Changing a minibinder against an HMA domain-containing protein

The target is an HMA domain-containing protein.

Target sequence: MKQIVTLENISCQNCVKHVTNHFQTLKGVSDVQIDLDTKVATVTTDHTYSAEDYQAALAKTIYKVVNVA

Starting binder sequence: SILRIIRILLRAVDEKSGEELQEIVKEGAEDLEDMARRSRRLRRLIRRLKRAAERGDERAMKRLLERLERVAKEES

Co-folded model of the target and the binder:
């Protein structure tokens, strides 16, 4: 399944790399694709995660989760 | 803008410490480096910031971020 995660404070390709790595630490996540223009990550996962779960994966970063759909 | 990210990192320096701050600034400095490719002044300061974060020198991190803010403001 896919979850749509909207982010803040991502402005560059290194930001994309960092968020991708952090989200892939979540169990069951197989793919993360991030659109830097829209600030949207499409997460392919076999487990449904909440906004709090995604934010916890970014806890030691400046990146913020705005919404999960 | 690079100035917005610098200011977010300055707030982190005031609010956090230790390993958490070190990790925030390490990743943040990489982001700044990617954003500062047109300024030798900013790039030099960002390299110093990366090294300060690697050694956990919180005083140096704050000083360098304050200088980064000043330079980025002058260049904007």
């Amino acid at each position: 399944m896919k979850q749509i995660v909207t982010l803040e404070n991502i402005s560059c390709q290194n930001c994309v790399k960092h968020v991708t790595n952090h989200f892939q630490t979540l169990k069951g996540v197989s793919d993360v694709q991030i659109d830097l223009d829209t600030k949207v990550a499409t997460v392919t996962t076999d487990h449904t995660y909440s906004a709090e779960d995604y934010q916890a994966a970014l806890a030691k970063t400046i990146y913020k989760v705005v919404n999960v759909a | 803008s690079i100035l917005r990210i610098i200011r977010i990192l300055l707030r982190a320096v005031d609010e956090k410490s230790g390993e958490e701050l070190q990790e925030i600034v390490k990743e943040g400095a990489e982001d700044l480096e990617d954003m500062a490719r047109r300024s030798r002044r900013l790039r030099r300061l960002i390299r110093r910031l990366k090294r300060a974060a690697e050694r956990g020198d919180e005083r140096a991190m704050k000083r360098l971020l304050e200088r980064l803010e000043r330079v980025a403001k002058e260049e904007s």

All structures and outcomes below are computational predictions, and none has been tested experimentally.

Trial 1. Arg4Lys changed a residue in the binder's first helix that hydrogen-bonded to Asn9, in a target loop. Predicted binding was essentially unchanged, and the starting design remained the baseline. Lys4 only grazed Asn9, which suggests that little depended on that hydrogen bond.

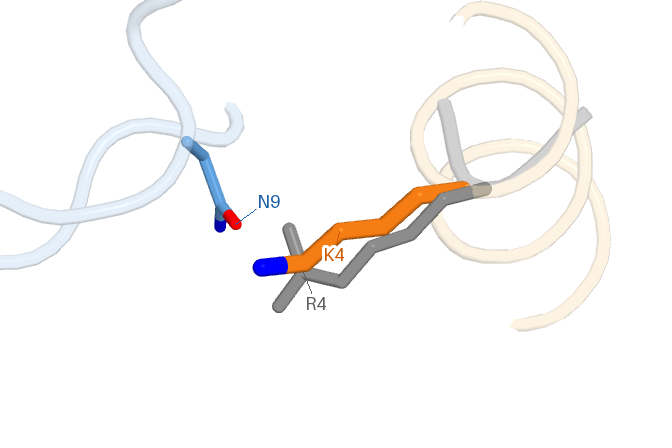
Arg4Lys near target Asn9, with the old side chain gray, the new one orange and target residues blue. In every panel, a dashed line is a polar contact in that particular model; the text goes by what most predictions agree on, which may be fewer bonds.

Trial 2. Ile24Gly removed a side chain in the binder's second helix that packed against target Lys60 and Thr61. The variant was predicted to bind far more weakly and was dropped. No reliable pose emerged. Glycine offers no side chain for packing and makes a helix more flexible, and either could account for the loss.

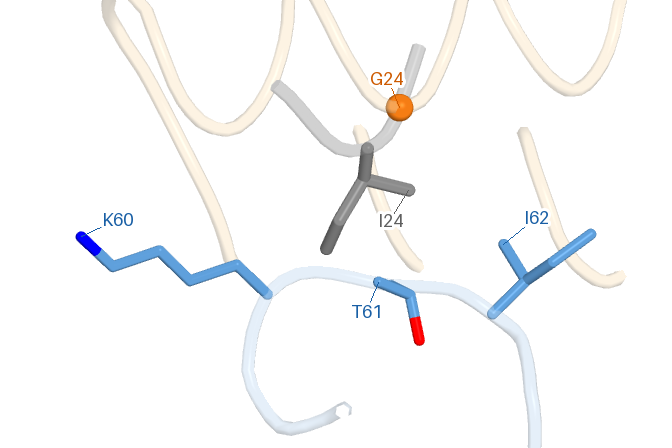
Ile24Gly with target Lys60, Thr61 and Ile62.

Trial 3. Asp34Asn altered a second-helix residue that lay against target Cys12 and Asn14 and hydrogen-bonded to the backbone of Gln13 and Asn14. It underperformed badly in silico and was discarded. The binder could no longer be placed with confidence. Those target residues sit at the start of a helix, where exposed backbone NH groups favor a negative partner, so a neutral amide was probably a poor substitute despite its similar shape.

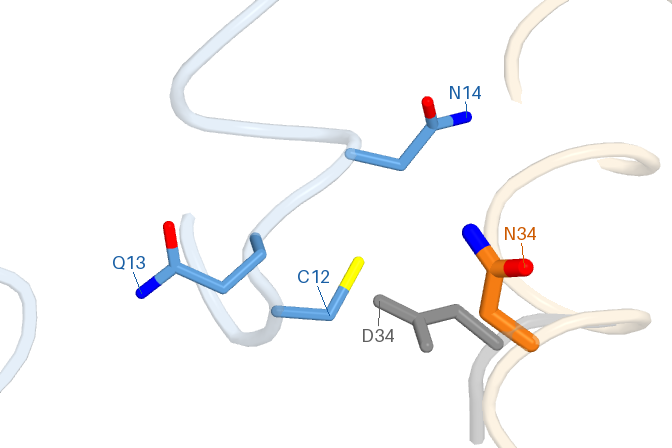
Asp34Asn with target Cys12, Gln13 and Asn14.

Trial 4. Lys62Arg changed a residue in the binder's fourth helix that had no lasting contact with the target. The prediction came out about level, leaving the baseline in place. Arg62 also stayed clear of the target, and keeping the same charge away from the interface would be expected to matter little.

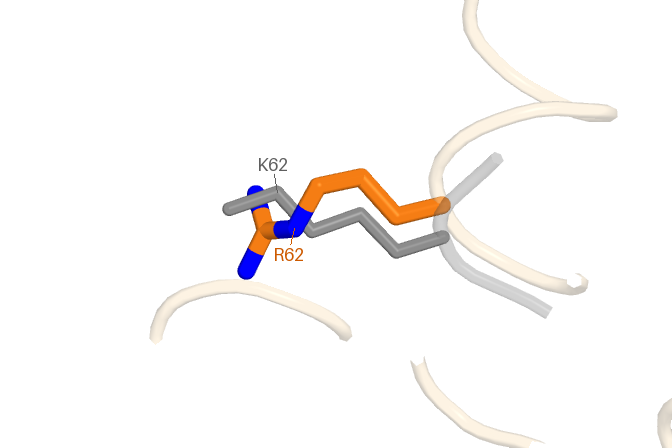
Lys62Arg on the binder, with no target residue near enough to draw.

Trial 5. Glu19Gln neutralized a second-helix residue that only brushed target Lys60. The variant performed much like the baseline in silico and was not adopted. Gln19 made no persistent contact, so the glutamate's charge apparently contributed little in this design.

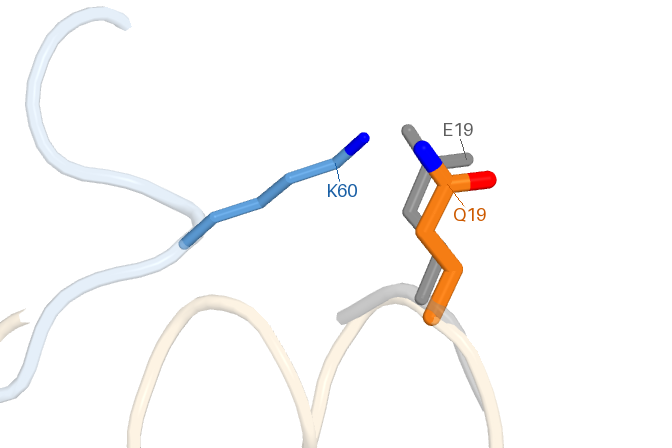
Glu19Gln near target Lys60.

Trial 6. Asp31Pro replaced a second-helix residue that packed against target Cys12 and Cys15 and hydrogen-bonded to His18 and Tyr63. The change was predicted to destabilize the complex severely and was rejected. The binder's position became uncertain. Proline cannot make those hydrogen bonds, and because it lacks a backbone NH, it probably also disrupted the helix.

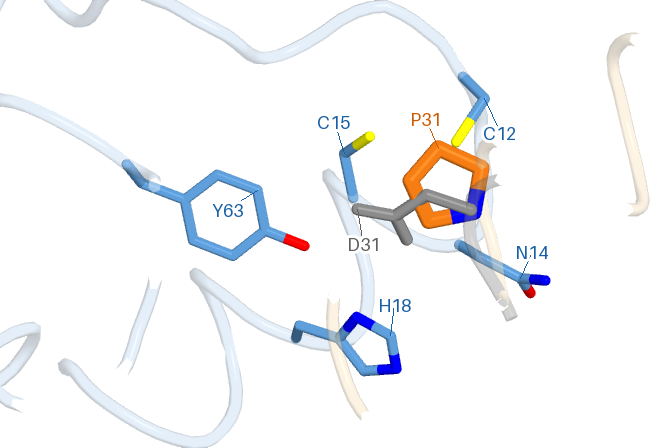
Asp31Pro, overlaid on the earlier pose, with target Cys12, Asn14, Cys15, His18 and Tyr63.

Trial 7. Asp34Glu lengthened the acidic side chain that rested on target Cys12 and Asn14 and bonded to the backbone of Gln13 and Asn14. This design was predicted to bind more tightly and became the baseline. Glu34 kept the backbone hydrogen bonds and now packed against Cys12 and Gln13. The extra methylene may let the carboxylate meet the end of the target helix more comfortably, and glutamate also suits the binder's own helix better than aspartate does.

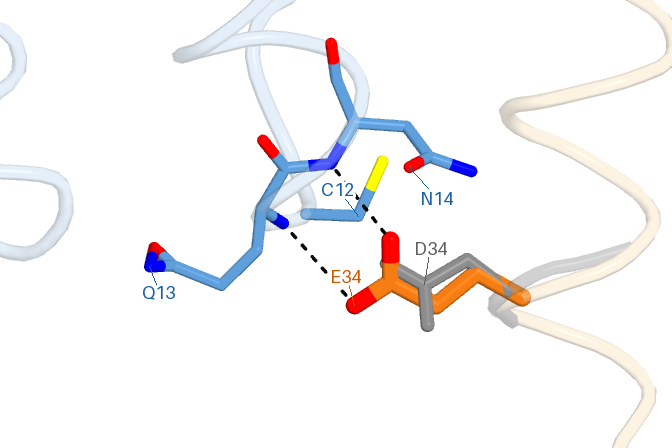
Asp34Glu with target Cys12, Gln13 and Asn14.

Trial 8. Asp31Ala trimmed the side chain that touched target Cys12 and Cys15 and hydrogen-bonded to His18 and Tyr63. It came out behind in the prediction, so Asp31 stayed. Ala31 scarcely reached the cysteines, the hydrogen bonds were gone, and binder Glu30 no longer packed against His18. The methyl group seemed to fit the site without replacing what aspartate had supplied.

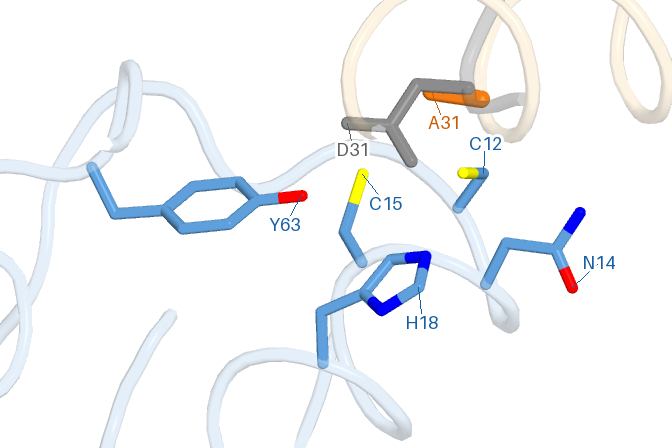
Asp31Ala with target Cys12, Asn14, Cys15, His18 and Tyr63.

Trial 9. Ile24Phe put an aromatic ring where isoleucine had packed against target Lys60 and Thr61. The variant fell far behind the baseline in the prediction and was set aside. It gave no trustworthy arrangement of the two chains. Since glycine had also fared badly, the site appears to need a side chain of intermediate size, with too little room for a rigid ring.

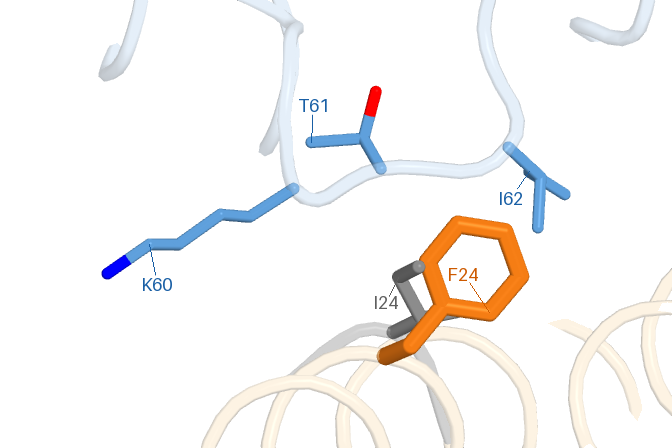
Ile24Phe with target Lys60, Thr61 and Ile62.

Trial 10. Ile24Leu exchanged the same residue, lying against target Lys60 and Thr61, for its isomer. Predicted binding was weaker, and Ile24 was retained. Leu24 still packed against the target loop, but on Thr61 and Ile62, giving up Lys60. Size and hydrophobicity were nearly unchanged, so isoleucine's branching close to the backbone probably matches this surface better.

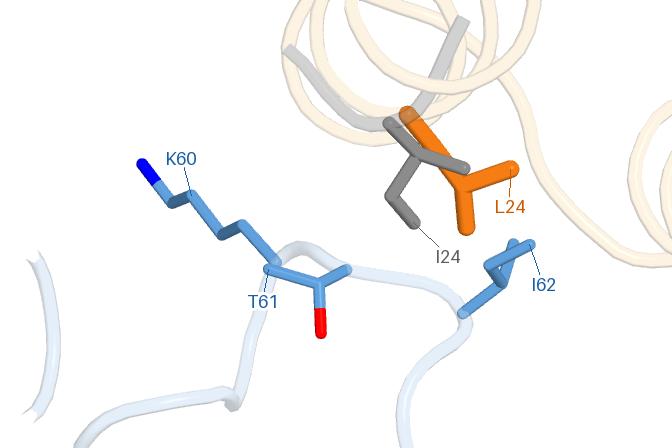
Ile24Leu with target Lys60, Thr61 and Ile62.

Trial 11. Arg4Glu/Glu30Asp/Glu34Asp combined three changes. Arg4 had hydrogen-bonded to target Asn9, Glu30 to His18 and, through a backbone bond, Asn14, and Glu34 to the backbone of Gln13 and Asn14. The combination underperformed in silico and was not kept. Glu4 hardly touched Asn9, Asp30 added a hydrogen bond to Asn14, Asp34 returned to its original contacts, and binder Met35 gained packing on Cys12. Undoing trial 7 plausibly contributed, but the three effects cannot be separated.

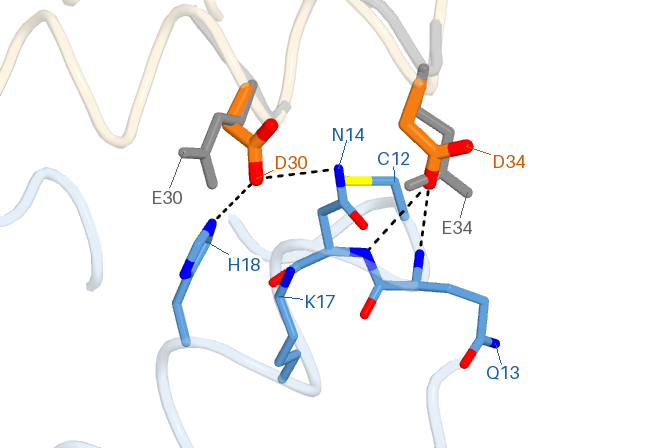
Glu30Asp and Glu34Asp with target Cys12, Gln13, Asn14, Lys17 and His18.

Trial 12. Asp31Glu extended the acid that sat against target Cys12 and Cys15, within hydrogen-bonding reach of His18 and Tyr63. Much weaker binding was predicted, and the baseline stood. No dependable pose was found. The same lengthening had helped at position 34, but position 31 seems more confined: shrinking it to alanine cost less than extending it by one carbon.

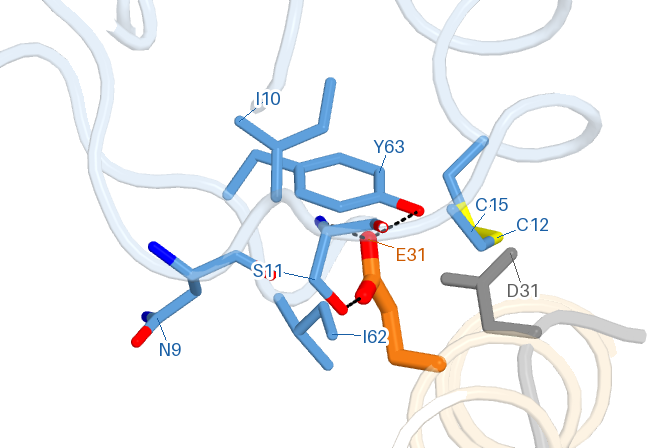
Asp31Glu with target residues including Cys12, Cys15, Ile62 and Tyr63.

Trial 13. Gly28Ala added a methyl group at a second-helix position that had no consistent contact with the target. The change was predicted to stabilize the complex and was carried into the baseline alongside Glu34. Ala28 packed against target Ile62. It likely filled a small hydrophobic gap, and replacing glycine may also have steadied the helix that carries most of the interface.

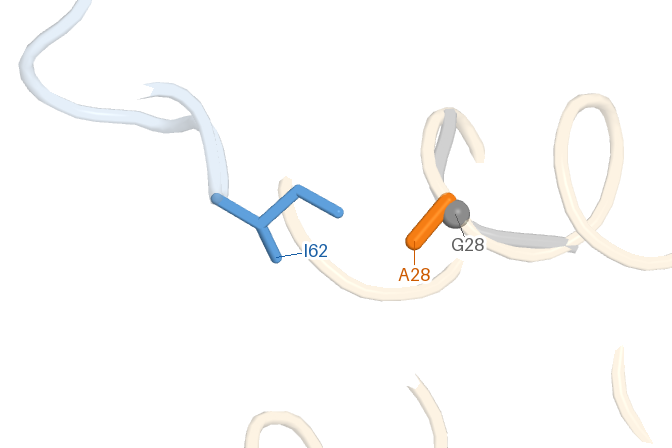
Gly28Ala beside target Ile62.

Trial 14. Glu27Tyr replaced a second-helix residue that packed against target His18 and His22 and hydrogen-bonded to His22. The variant underperformed by a wide margin in silico and was abandoned. Its placement on the target was unresolved. A flexible carboxylate can accept hydrogen bonds from histidine, whereas tyrosine removes the charge and may be too bulky here.

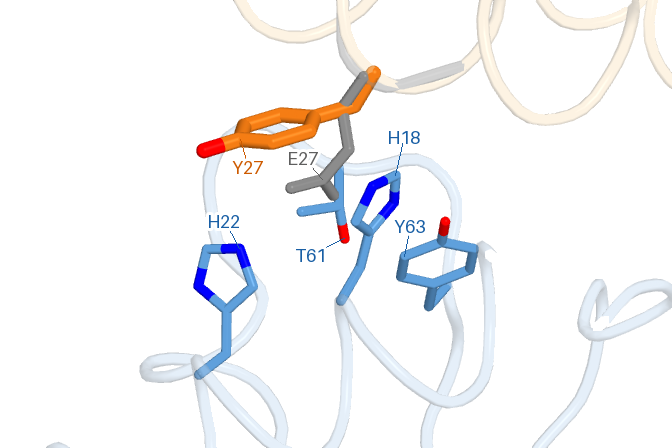
Glu27Tyr with target His18, His22, Thr61 and Tyr63.

Trial 15. Glu20Met/Asp31Ala/Met35Leu changed three second-helix residues. Glu20 had skimmed target Ala59 and Lys60, Asp31 had packed against Cys12 and Cys15 while hydrogen-bonding to Tyr63, and Met35 had rested on Ser11. This design came out ahead in the prediction, and all three changes entered the baseline. Met20 packed against Lys60 and Leu35 against Cys12, while Ala31 touched its surroundings only lightly. Elsewhere, binder Glu19 and Glu30 formed salt bridges with target Lys60 and Lys17, respectively, and binder Ile8 gained packing on Asn9, although Ala28 lost its contact with Ile62. Asp31Ala alone had fallen behind on an earlier baseline, so the new packing and salt bridges may have offset its cost, or Ala28 may have altered its effect. No single change can be credited.

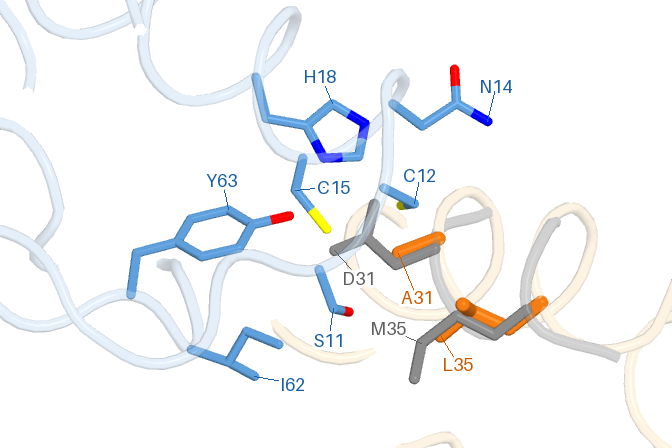
Asp31Ala and Met35Leu with target residues including Ser11, Cys12, Cys15, His18 and Tyr63.

Trial 16. Arg4Lys was tried on the new baseline, where Arg4 still hydrogen-bonded to target Asn9. Predicted binding stayed about the same, and Arg4 remained. This time lysine preserved the hydrogen bond. With similar outcomes here and in trial 1, either basic residue seems adequate.

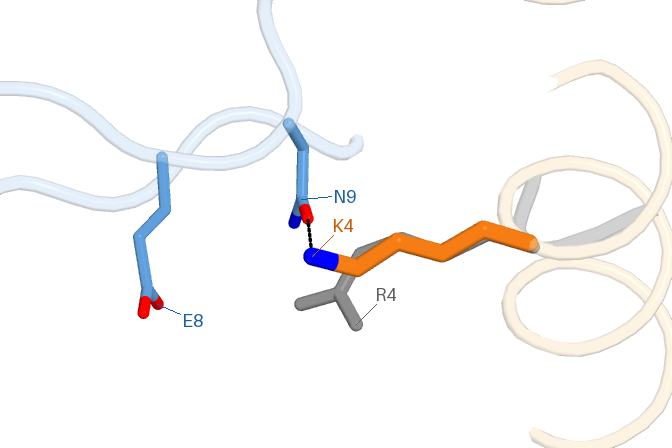
Arg4Lys with target Glu8 and Asn9.

Trial 17. Leu9Lys introduced a charge at a first-helix position that made only glancing contact with target Ile62. It was predicted to destabilize the complex greatly and was not retained. No convincing pose remained. So slight a contact does not explain the loss, but leucine may support the binder's own helix packing, or lysine may be poorly tolerated beside hydrophobic Ile62.

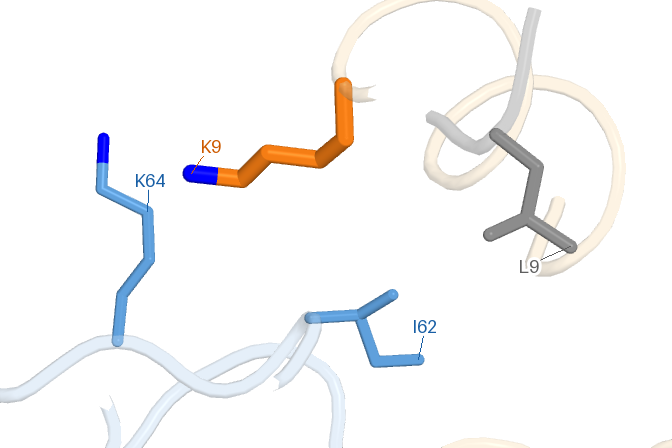
Leu9Lys, overlaid on the earlier pose, with target Ile62 and Lys64.

Trial 18. Arg4Lys/Glu66Arg/Leu68Ile altered the binder's hydrogen-bond partner for target Asn9, together with two fourth-helix residues that had no regular target contact. The prediction showed no real difference, and the baseline was unchanged. Lys4 kept the bond to Asn9, while Arg66 and Ile68 remained off the interface, which probably explains why even a charge reversal was tolerated.

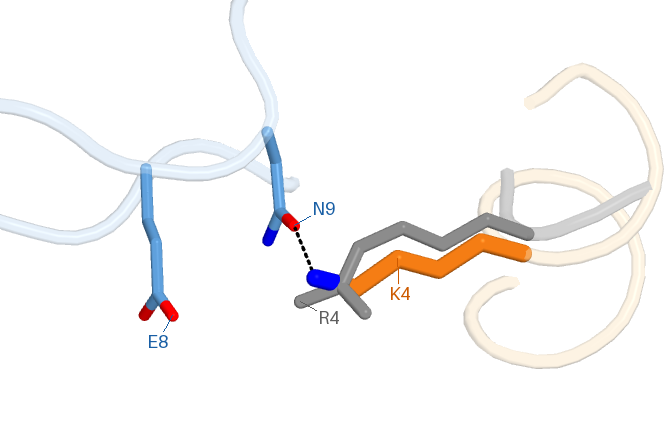
Arg4Lys in this variant, with target Glu8 and Asn9.

Trial 19. Ala31Pro/Glu34Leu/Leu35Tyr changed the stretch facing target Cys12. Ala31 had lightly touched that cysteine and its neighbors, Glu34 had hydrogen-bonded to Asn14 and the backbone of Gln13 and Asn14, and Leu35 had packed against Cys12. The variant was predicted to bind much more weakly and was left behind. The chains could not be confidently positioned. Proline at 31 and loss of the acid at 34 both echo earlier setbacks, though neither was isolated here, and the effect of Tyr35 is unknown.

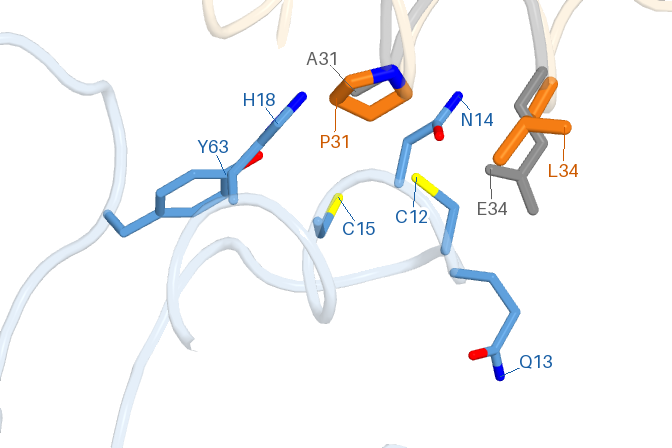
Ala31Pro and Glu34Leu, overlaid on the earlier pose, with target Cys12, Gln13, Asn14, Cys15, His18 and Tyr63.

The best design overall came from trial 15. It carried Glu20Met/Gly28Ala/Asp31Ala/Asp34Glu/Met35Leu, had a confidently modelled interface, and was predicted to bind far more tightly than the starting design.

Final binder sequence: SILRIIRILLRAVDEKSGEMLQEIVKEAAEALEELARRSRRLRRLIRRLKRAAERGDERAMKRLLERLERVAKEES

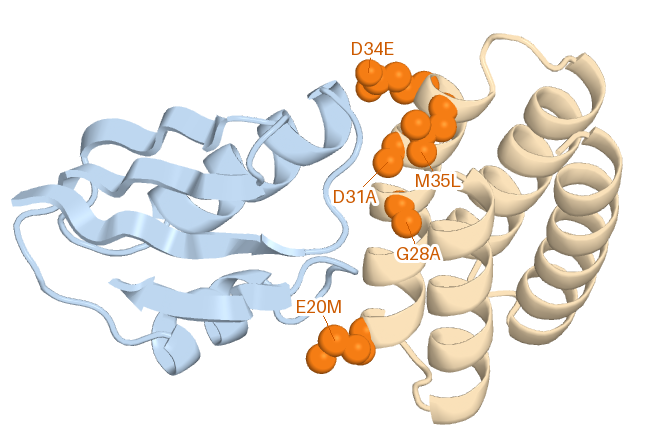
The final complex, with the target pale blue, the binder pale orange and side chains that differ from the start as orange spheres.

Against this target, the predictions favor a binder whose second helix presents acids to one patch and closely fitted nonpolar side chains to another. The polar patch is the target helix beginning at Gln13. It prefers glutamate at binder position 34 to meet the backbone of Gln13 and Asn14, with Glu30 engaging Asn14, Lys17 and His18, and Glu27 engaging His18 and His22. Position 31 favors a small residue: aspartate outperformed alanine in the direct comparison, although alanine served in the final combination.

At the target's Lys60 to Ile62 loop, the predictions favor isoleucine at binder position 24 and alanine over glycine at 28. Binder Ile5 and Ile8 also pack on Ile62, though neither was varied. Met20 against target Lys60 and Leu35 against Cys12 are supported only as parts of a combination. Position 4 accepts arginine or lysine, and the fourth-helix changes made little difference.

The predictions argue against a neutral residue at binder position 34, proline or glutamate at 31, tyrosine at 27, lysine in place of Leu9, and glycine, phenylalanine or even leucine at 24.